# Side-chain preferences of a minibinder against phosphatidylglycerophosphatase and protein-tyrosine phosphatase 1

The target, from birds (Neognathae): LWCLCPQLVAEENVRGVLTLTEDYETRFLCFSPQEWESMGVEQLRLSTVDLTGVPTLENLHKGVEFILRHRACGNSVYVHCKAGRSRSATMVAAYLIQLHHWSPQEAIEAIAKIRPHILIRHKQVQVLEKFHRNMITGTTA

The starting 63-residue minibinder: PSVRLINVSYSDFMRALREARERGLVFLFEFFMISAKDEPMPVNVYRDPKTGDIYAIIGRKHQ

The predicted pose of the binder on its target:
């Protein structure tokens, strides 16, 4: 179980792991839920995606809420999927949209500056646009 | 085997990954870490096949 050493968890104050893979994809390389719990780390698994591997709007809301809850406690969060290029990048984009009140394009561009090989295409943009619209159509207070 | 954390700036991140590959380190996996200060940090993890050491290259905002 090699996902990360406890040293990095401690040094970066990681208390949350948001897992966007199916159980079988990460079993070999990741700590079990019991192992995460023993380290004081909460795991949230959002493994349901549509047939194209795009996170659902519901999962974006759940994942962003999870990240923001940990942020409020001073905690860092791991966000991973199998390759880190599509599902996790889309989730991080949703988080940045909500945190900074950015457009989907602004969030995608910021992530692409960091990791240029991300795979955020038409389908991912569509769900991020829905996420952004939901945020805007809420109260402006 | 040891675990070594290598922090680099966002602008140096891709070069550090290329250098790891050129050195012969074997890619294991990658992910994002989001800090409490809203910093998304790309992380790439490698193994040195000669020593078994693990290297985690972490991109950080240096502003």
């Amino acid at each position: 179980l090699w996902c990360l050493c406890p040293q990095l968890v401690a040094e970066e104050n990681v208390r949350g792991v948001l897992t966007l893979t199916e159980d079988y994809e990460t079993r070999f390389l990741c700590f079990s839920p019991q192992e995460w719990e023993s380290m004081g780390v909460e795991q949230l698994r959002l493994s349901t995606v549509d047939l194209t591997g795009v996170p659902t709007l519901e999962n974006l809301h759940k994942g962003v809420e999870f990240i923001l809850r940990h942020r409020a406690c001073g905690n860092s969060v791991y966000v991973h999927c199998k390759a880190g290029r599509s599902r996790s990048a889309t989730m991080v984009a949703a988080y940045l949209i909500q945190l900074h009140h950015w457009s989907p394009q602004e969030a995608i561009e910021a992530i692409a500056k960091i990791r240029p090989h991300i795979l955020i295409r038409h389908k991912q943009v569509q769900v991020l646009e829905k996420f952004h619209r939901n945020m805007i159509t809420g109260t402006t207070a | 085997p040891s675990v070594r954390l290598i922090n680099v700036s966002y602008s140096d991140f891709m070069r550090a990954l290329r250098e790891a590959r050129e050195r012969g380190l074997v890619f294991l996996f990658e992910f994002f870490m989001i800090s409490a200060k809203d910093e998304p940090m790309p992380v790439n993890v490698y193994r040195d096949p000669k020593t078994g050491d693990i290297y985690a290259i972490i991109g950080r905002k240096h502003q």

The site on this phosphatase centres on the strand Ser76–His80, flanked by helices bearing Ile67, Val92 and Tyr95 and loops bearing Arg85 and Arg115. The binder's second strand pairs with it through the backbones of Phe32 and Ile34. All structures and effects described here are computed predictions for the interface, not measurements. Each mutant is compared with the working design, the best variant up to that point.

## Phe32→Tyr and Asp38→Phe

Binder Phe32 lies against target Ser88, Val92 and Ile111, while Asp38 forms a salt bridge with target Arg71. This mutant's predicted engagement remains steady. Tyr32 keeps the same neighbours, suggesting room for a hydroxyl, and Phe38 gives up the bridge.

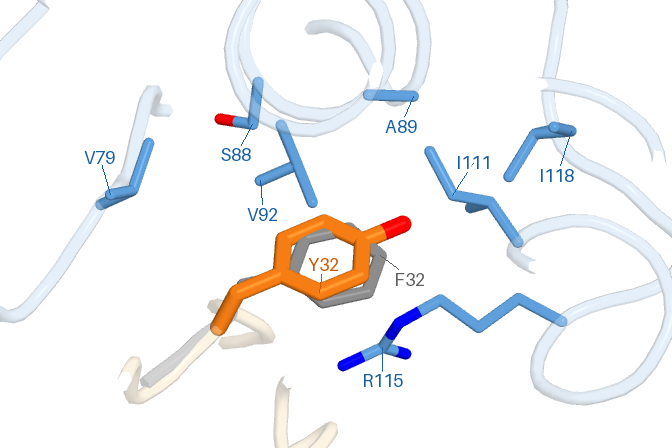
Phe32→Tyr, with the old side chain gray, the new orange, and target residues including Ser88, Val92 and Ile111 blue. The close-ups each come from a single predicted structure, whose polar contacts are dashed; the text counts only contacts that most of the models share.

## Phe29→Ala and Phe31→Tyr

Phe29 touches target Trp2 and Leu29; Phe31 touches target Leu4, Tyr78 and His80. The mutations spare computed affinity. Ala29 loses contact, while Tyr31 hydrogen-bonds to the target's Cys3 backbone, so the ring at 29 seems dispensable or compensated.

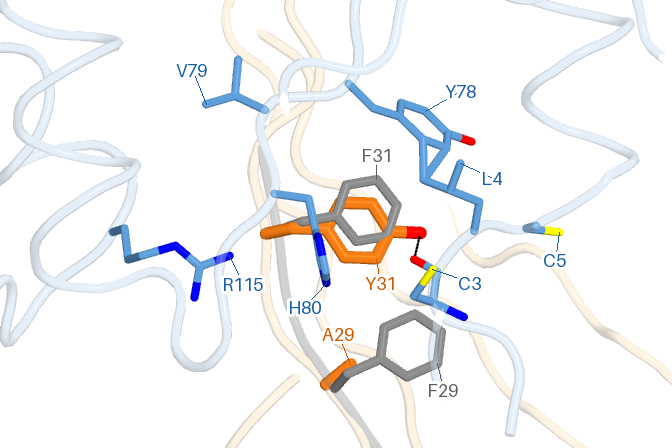
Phe31→Tyr and Phe29→Ala with target Cys3, Tyr78 and His80.

## Phe29→Trp and Asp38→Val

These mutations replace the ring beside target Trp2 and the acid paired with target Arg71. The binder is predicted to hold about as tightly as the working design. Trp29 meets target Leu1 and Val38 has no steady partner, suggesting that the salt bridge matters little.

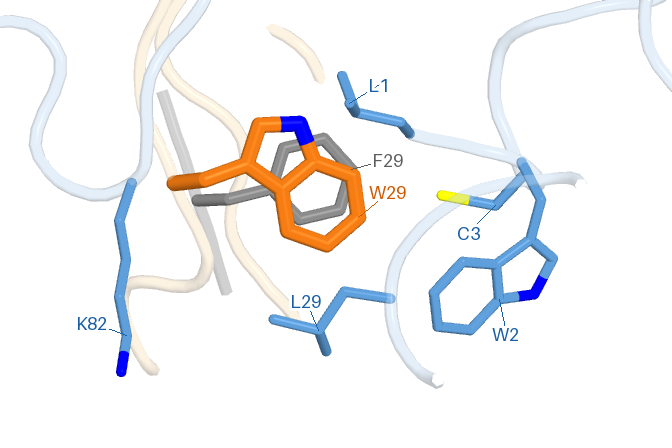
Phe29→Trp with target Leu1, Trp2 and Leu29.

## Met33→Lys and Ile34→Tyr

Met33 rests on target Glu12 and Tyr78, and Ile34 sits among target Ile67, Val79 and Tyr95. Owing to these mutations, the modelled complex weakens greatly. No reliable arrangement emerges. Tyrosine may crowd the nonpolar pocket, although the lysine could also contribute.

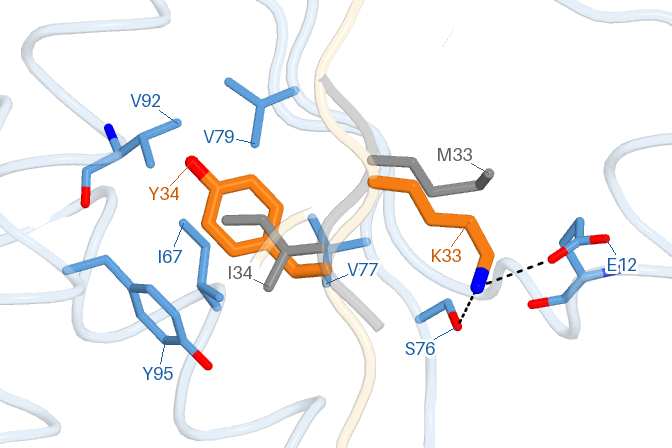
Ile34→Tyr and Met33→Lys with target Glu12, Ile67 and Tyr95.

## Tyr10→Ala and Ile34→Arg

Tyr10, on the binder's helix, touches target Ile114, while Ile34 occupies the pocket by target Val79. Predicted engagement fades sharply. The binder cannot be placed with confidence; burying a charge and removing a helix contact are both plausible causes.

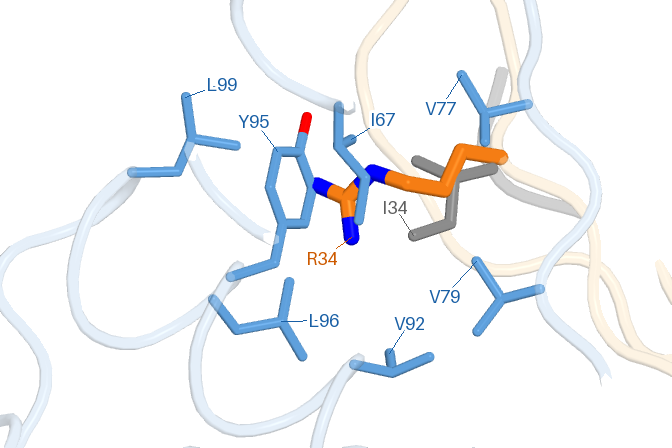
Ile34→Arg, laid onto the working design's pose, with target Ile67, Val79 and Tyr95.

## Phe31→Asn and Asp38→Asn

Phe31 covers target Tyr78 and His80, and Asp38 bonds to target Arg71 and Tyr95. The pair leaves predicted affinity intact. Asn31 hydrogen-bonds to target Tyr78 and the Cys81 backbone, perhaps replacing ring packing with polar bonds. Asn38 keeps its partners without the charge.

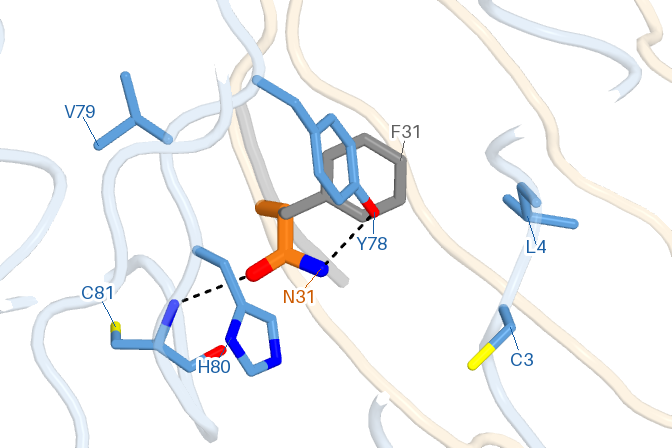
Phe31→Asn with target Tyr78, His80 and Cys81.

## Phe32→Gln and Ile34→Gln

Both original side chains face the target's helices, Phe32 at Val92 and Ile34 at Ile67. After these mutations, the binder is expected to hold far more loosely. Its placement becomes uncertain, probably because polar amides substitute poorly for buried hydrocarbon.

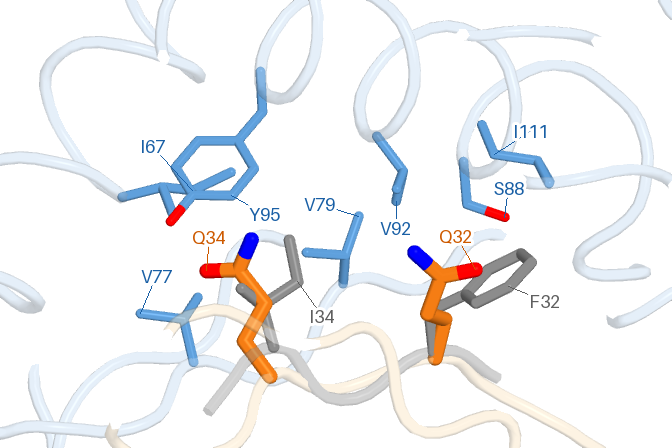
Phe32→Gln and Ile34→Gln, laid onto the working design's pose, with target Ile67, Val79 and Val92.

## Phe31→Lys and Ala36→Thr

Phe31 contacts target Tyr78 and His80, and loop residue Ala36 meets target Gly74 and Asn75. The computed complex weakens. Lys31 leaves His80 and bonds to the target's Trp2 backbone, while Thr36 adds target Ser76. A positive charge near target Arg115 may be unfavourable, but neither mutation is tested alone.

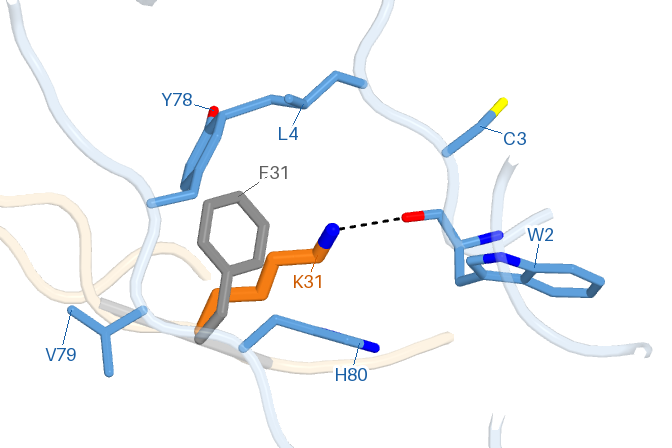
Phe31→Lys with target Trp2, Tyr78 and His80.

## Met41→His

Met41, on the binder's third strand, only grazes target Glu12. Predicted engagement intensifies, and this mutant becomes the working design. His41 has no steady partner, so its contacts do not explain the gain. Elsewhere, binder Glu30, Phe32 and Ile34 add target Gly84, Ile114 and Val77 respectively, while Asp38 releases Arg71 and Tyr95.

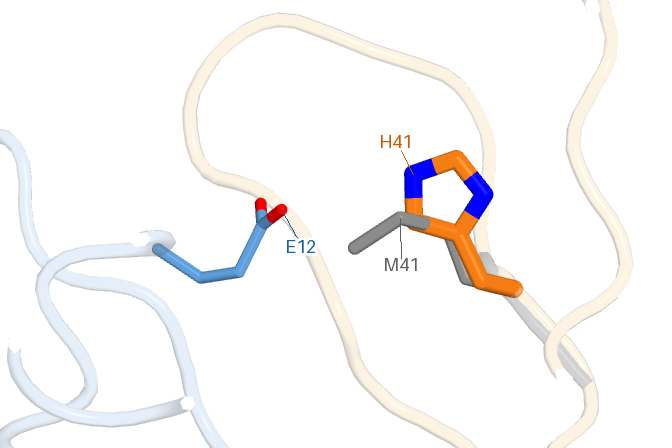
Met41→His with target Glu12.

## Leu28→Ala and Phe29→Tyr

Leu28 has no lasting target contact, and Phe29 now only brushes target Trp2 and Leu29. The mutations preserve modelled affinity. Tyr29 bonds to the target's Leu1 backbone, but this end of the strand appears permissive.

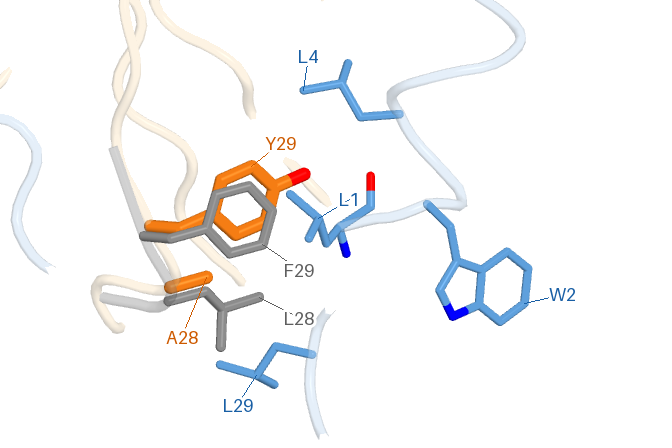
Phe29→Tyr and Leu28→Ala with target Leu1, Trp2 and Leu29.

## Phe13→Tyr and Ile34→Phe

Helix residue Phe13 skims target Ile114 and Arg115; Ile34 nestles among target Ile67, Val77, Val79, Val92 and Tyr95. The predicted hold is far looser than the working design's. Tyr13 remains marginal, and Phe34 stays in the pocket, but binder Phe32 and Met33 lose target Ile114 and Tyr78 respectively. The larger ring may disturb the strand's fit.

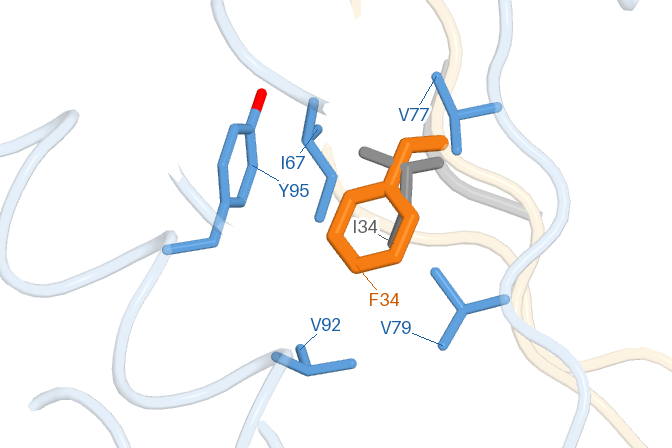
Ile34→Phe with target Ile67, Val79 and Tyr95.

## Pro42→Leu

Pro42, on the third strand, leans on target Ile114 and Arg115. Owing to this mutation, the modelled complex weakens. Leu42 keeps only Arg115, and binder Glu30 loses packing against target Ala83, Gly84 and Arg115. Proline's compact ring may help seat this region.

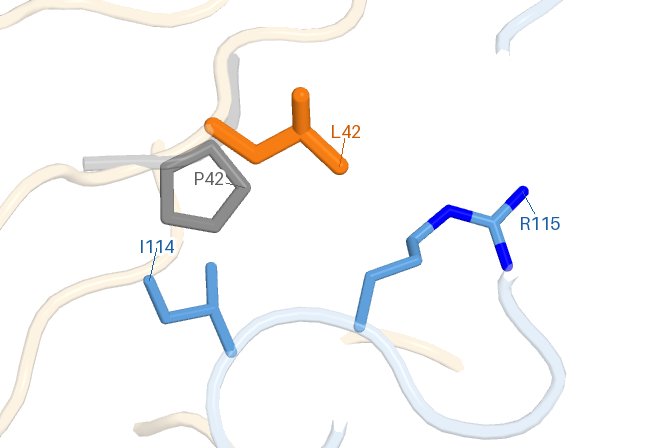
Pro42→Leu with target Ile114 and Arg115.

## Leu5→Tyr

Leu5, on the first strand, touches target Gln7 and Leu8. Engagement is expected to remain steady. Tyr5 adds target Cys5 and a bond to the Gln7 backbone, contacts perhaps too peripheral to matter.

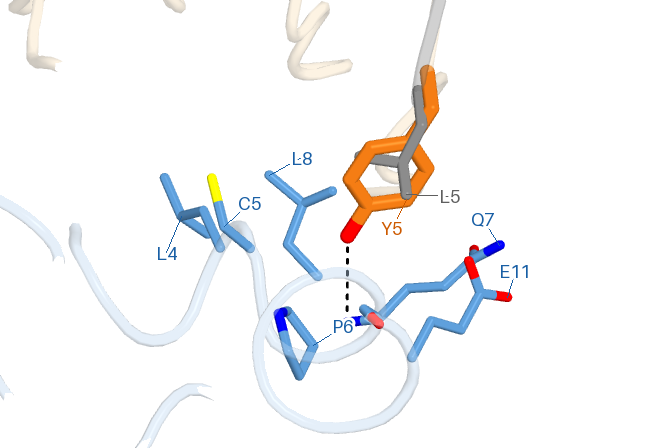
Leu5→Tyr with target Cys5, Gln7 and Leu8.

## Phe32→Ile and Pro42→Glu

Phe32 reaches target Ser88, Ala89, Val92 and Ile111, while Pro42 meets target Ile114 and Arg115. The mutations compromise predicted affinity. Ile32 packs against only Val92 and Arg115, and Glu42 forms a salt bridge with Arg115 but loses Ile114. Lost packing probably outweighs the new charge pair.

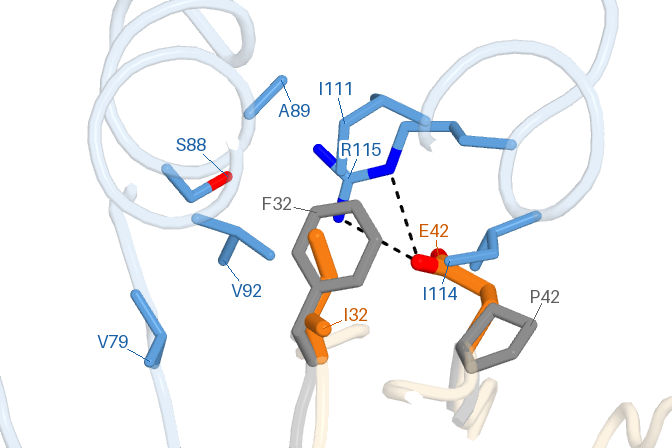
Phe32→Ile and Pro42→Glu with target Val92, Ile114 and Arg115.

## Tyr10→Lys

Tyr10 rests against target Ile114. After this mutation, the binder is predicted to hold far more loosely. Lys10 hardly reaches Ile114, and binder Ile34 and Pro42 lose target Val77 and Arg115 respectively. A flexible, charged chain seems a poor cover for this nonpolar patch.

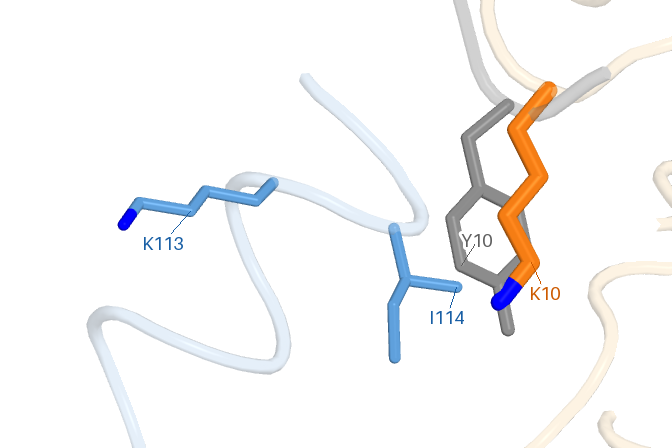
Tyr10→Lys with target Lys113 and Ile114.

## Phe31→Asp and Asp38→Gly

Phe31 lies on target Tyr78 and His80, whereas Asp38 now lacks a steady partner. The computed complex strengthens, and both mutations join His41 in the working design. Asp31 hydrogen-bonds to target Tyr78, His80 and the Cys81 backbone, and the Gly38 backbone bonds to target Tyr95. The short acid may suit this polar patch and glycine may ease the backbone's approach, but their contributions are not separated.

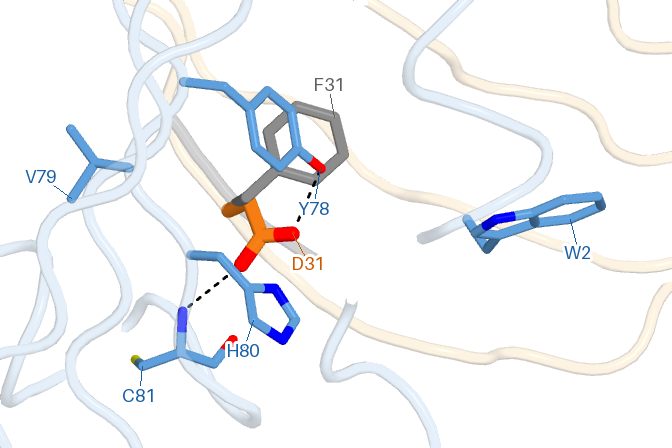
Phe31→Asp with target Tyr78, His80 and Cys81.

## Met33→Ile and Asn44→His

Met33 now touches target Glu12 and Val14, and Asn44 hydrogen-bonds to target Arg115. Predicted engagement fades. Ile33 shifts to target Tyr78; His44 keeps its bond, but binder Glu30 loses packing and Asp31 a backbone bond with Arg115. Either mutation could unsettle that network.

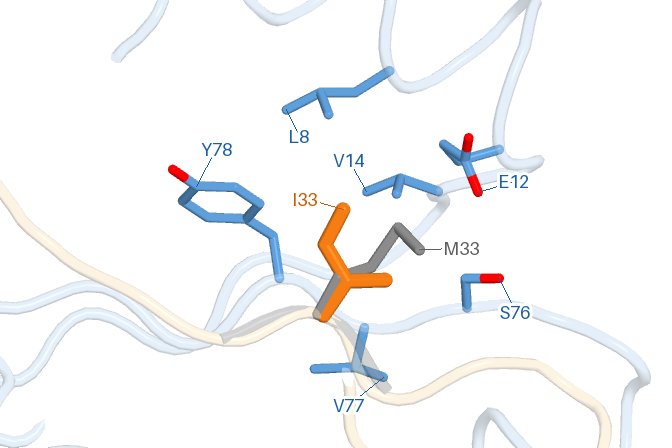
Met33→Ile with target Glu12, Val14 and Tyr78.

## Val3→Gln and Ala36→Tyr

Val3 contacts target Cys3, Leu4 and Gln7; Ala36 adjoins target Gly74 and Asn75. The mutations spare computed affinity. Gln3 retains only Cys3, bonding to its backbone, and Tyr36 keeps alanine's contacts, suggesting spare room at both edges.

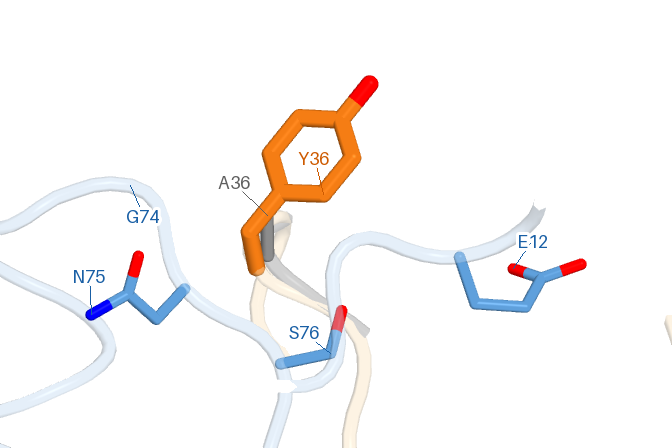
Ala36→Tyr with target Gly74, Asn75 and Ser76.

## Tyr10→Ile

Tyr10 still covers target Ile114. After this mutation, the modelled hold is about as tight as the working design's. Ile10 preserves the contact that lysine largely loses, suggesting that nonpolar packing matters more than aromaticity.

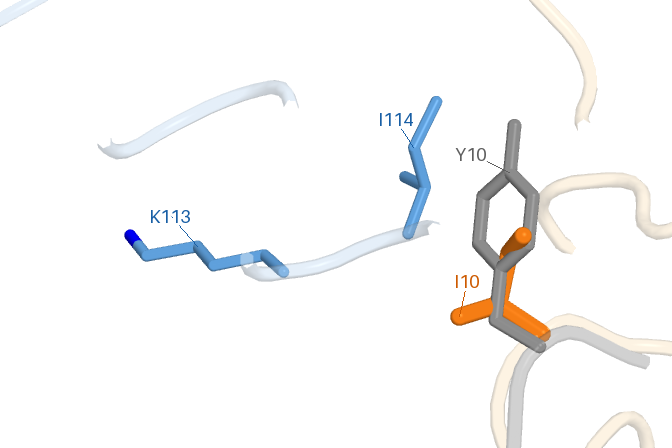
Tyr10→Ile with target Lys113 and Ile114.

## The resulting design and what the target favours

The best design carries Phe31→Asp, Asp38→Gly and Met41→His. Its interface is confidently modelled, and its predicted binding is far better than that of the starting design.

Its sequence: PSVRLINVSYSDFMRALREARERGLVFLFEDFMISAKGEPHPVNVYRDPKTGDIYAIIGRKHQ

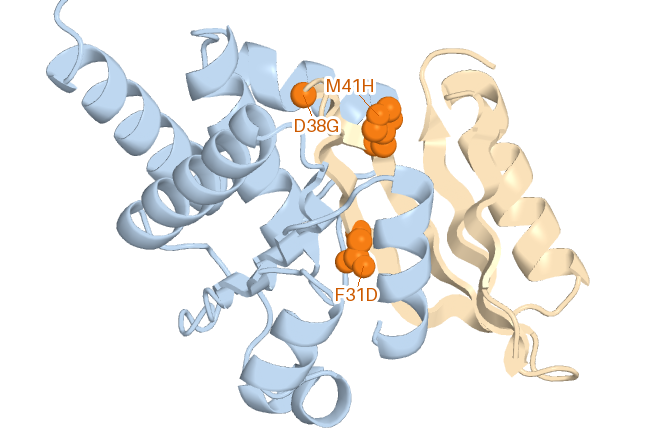
The whole complex, with the target pale blue, the binder pale orange and side chains differing from the start as orange spheres.

The predictions favour a binder strand paired with target Val77 and Val79, carrying an aromatic ring at 32 and isoleucine at 34. Along that strand they favour Glu30 bridging target Arg85 and Arg115, and Asp31 bonding to target Tyr78 and His80, in combination with Gly38. Around target Ile114 and Arg115, they favour Pro42 and tyrosine or isoleucine at 10. His41 appears to help indirectly, and Met33 and Asn44 are best retained together. Binder positions 3, 5, 28 and 29 tolerate the substitutions tried.

The predictions argue against lysine at 10, leucine at 42 and, less certainly, lysine at 31. Most consistently, they disfavour aromatic, polar or charged replacements for Ile34, although each is tested alongside another mutation.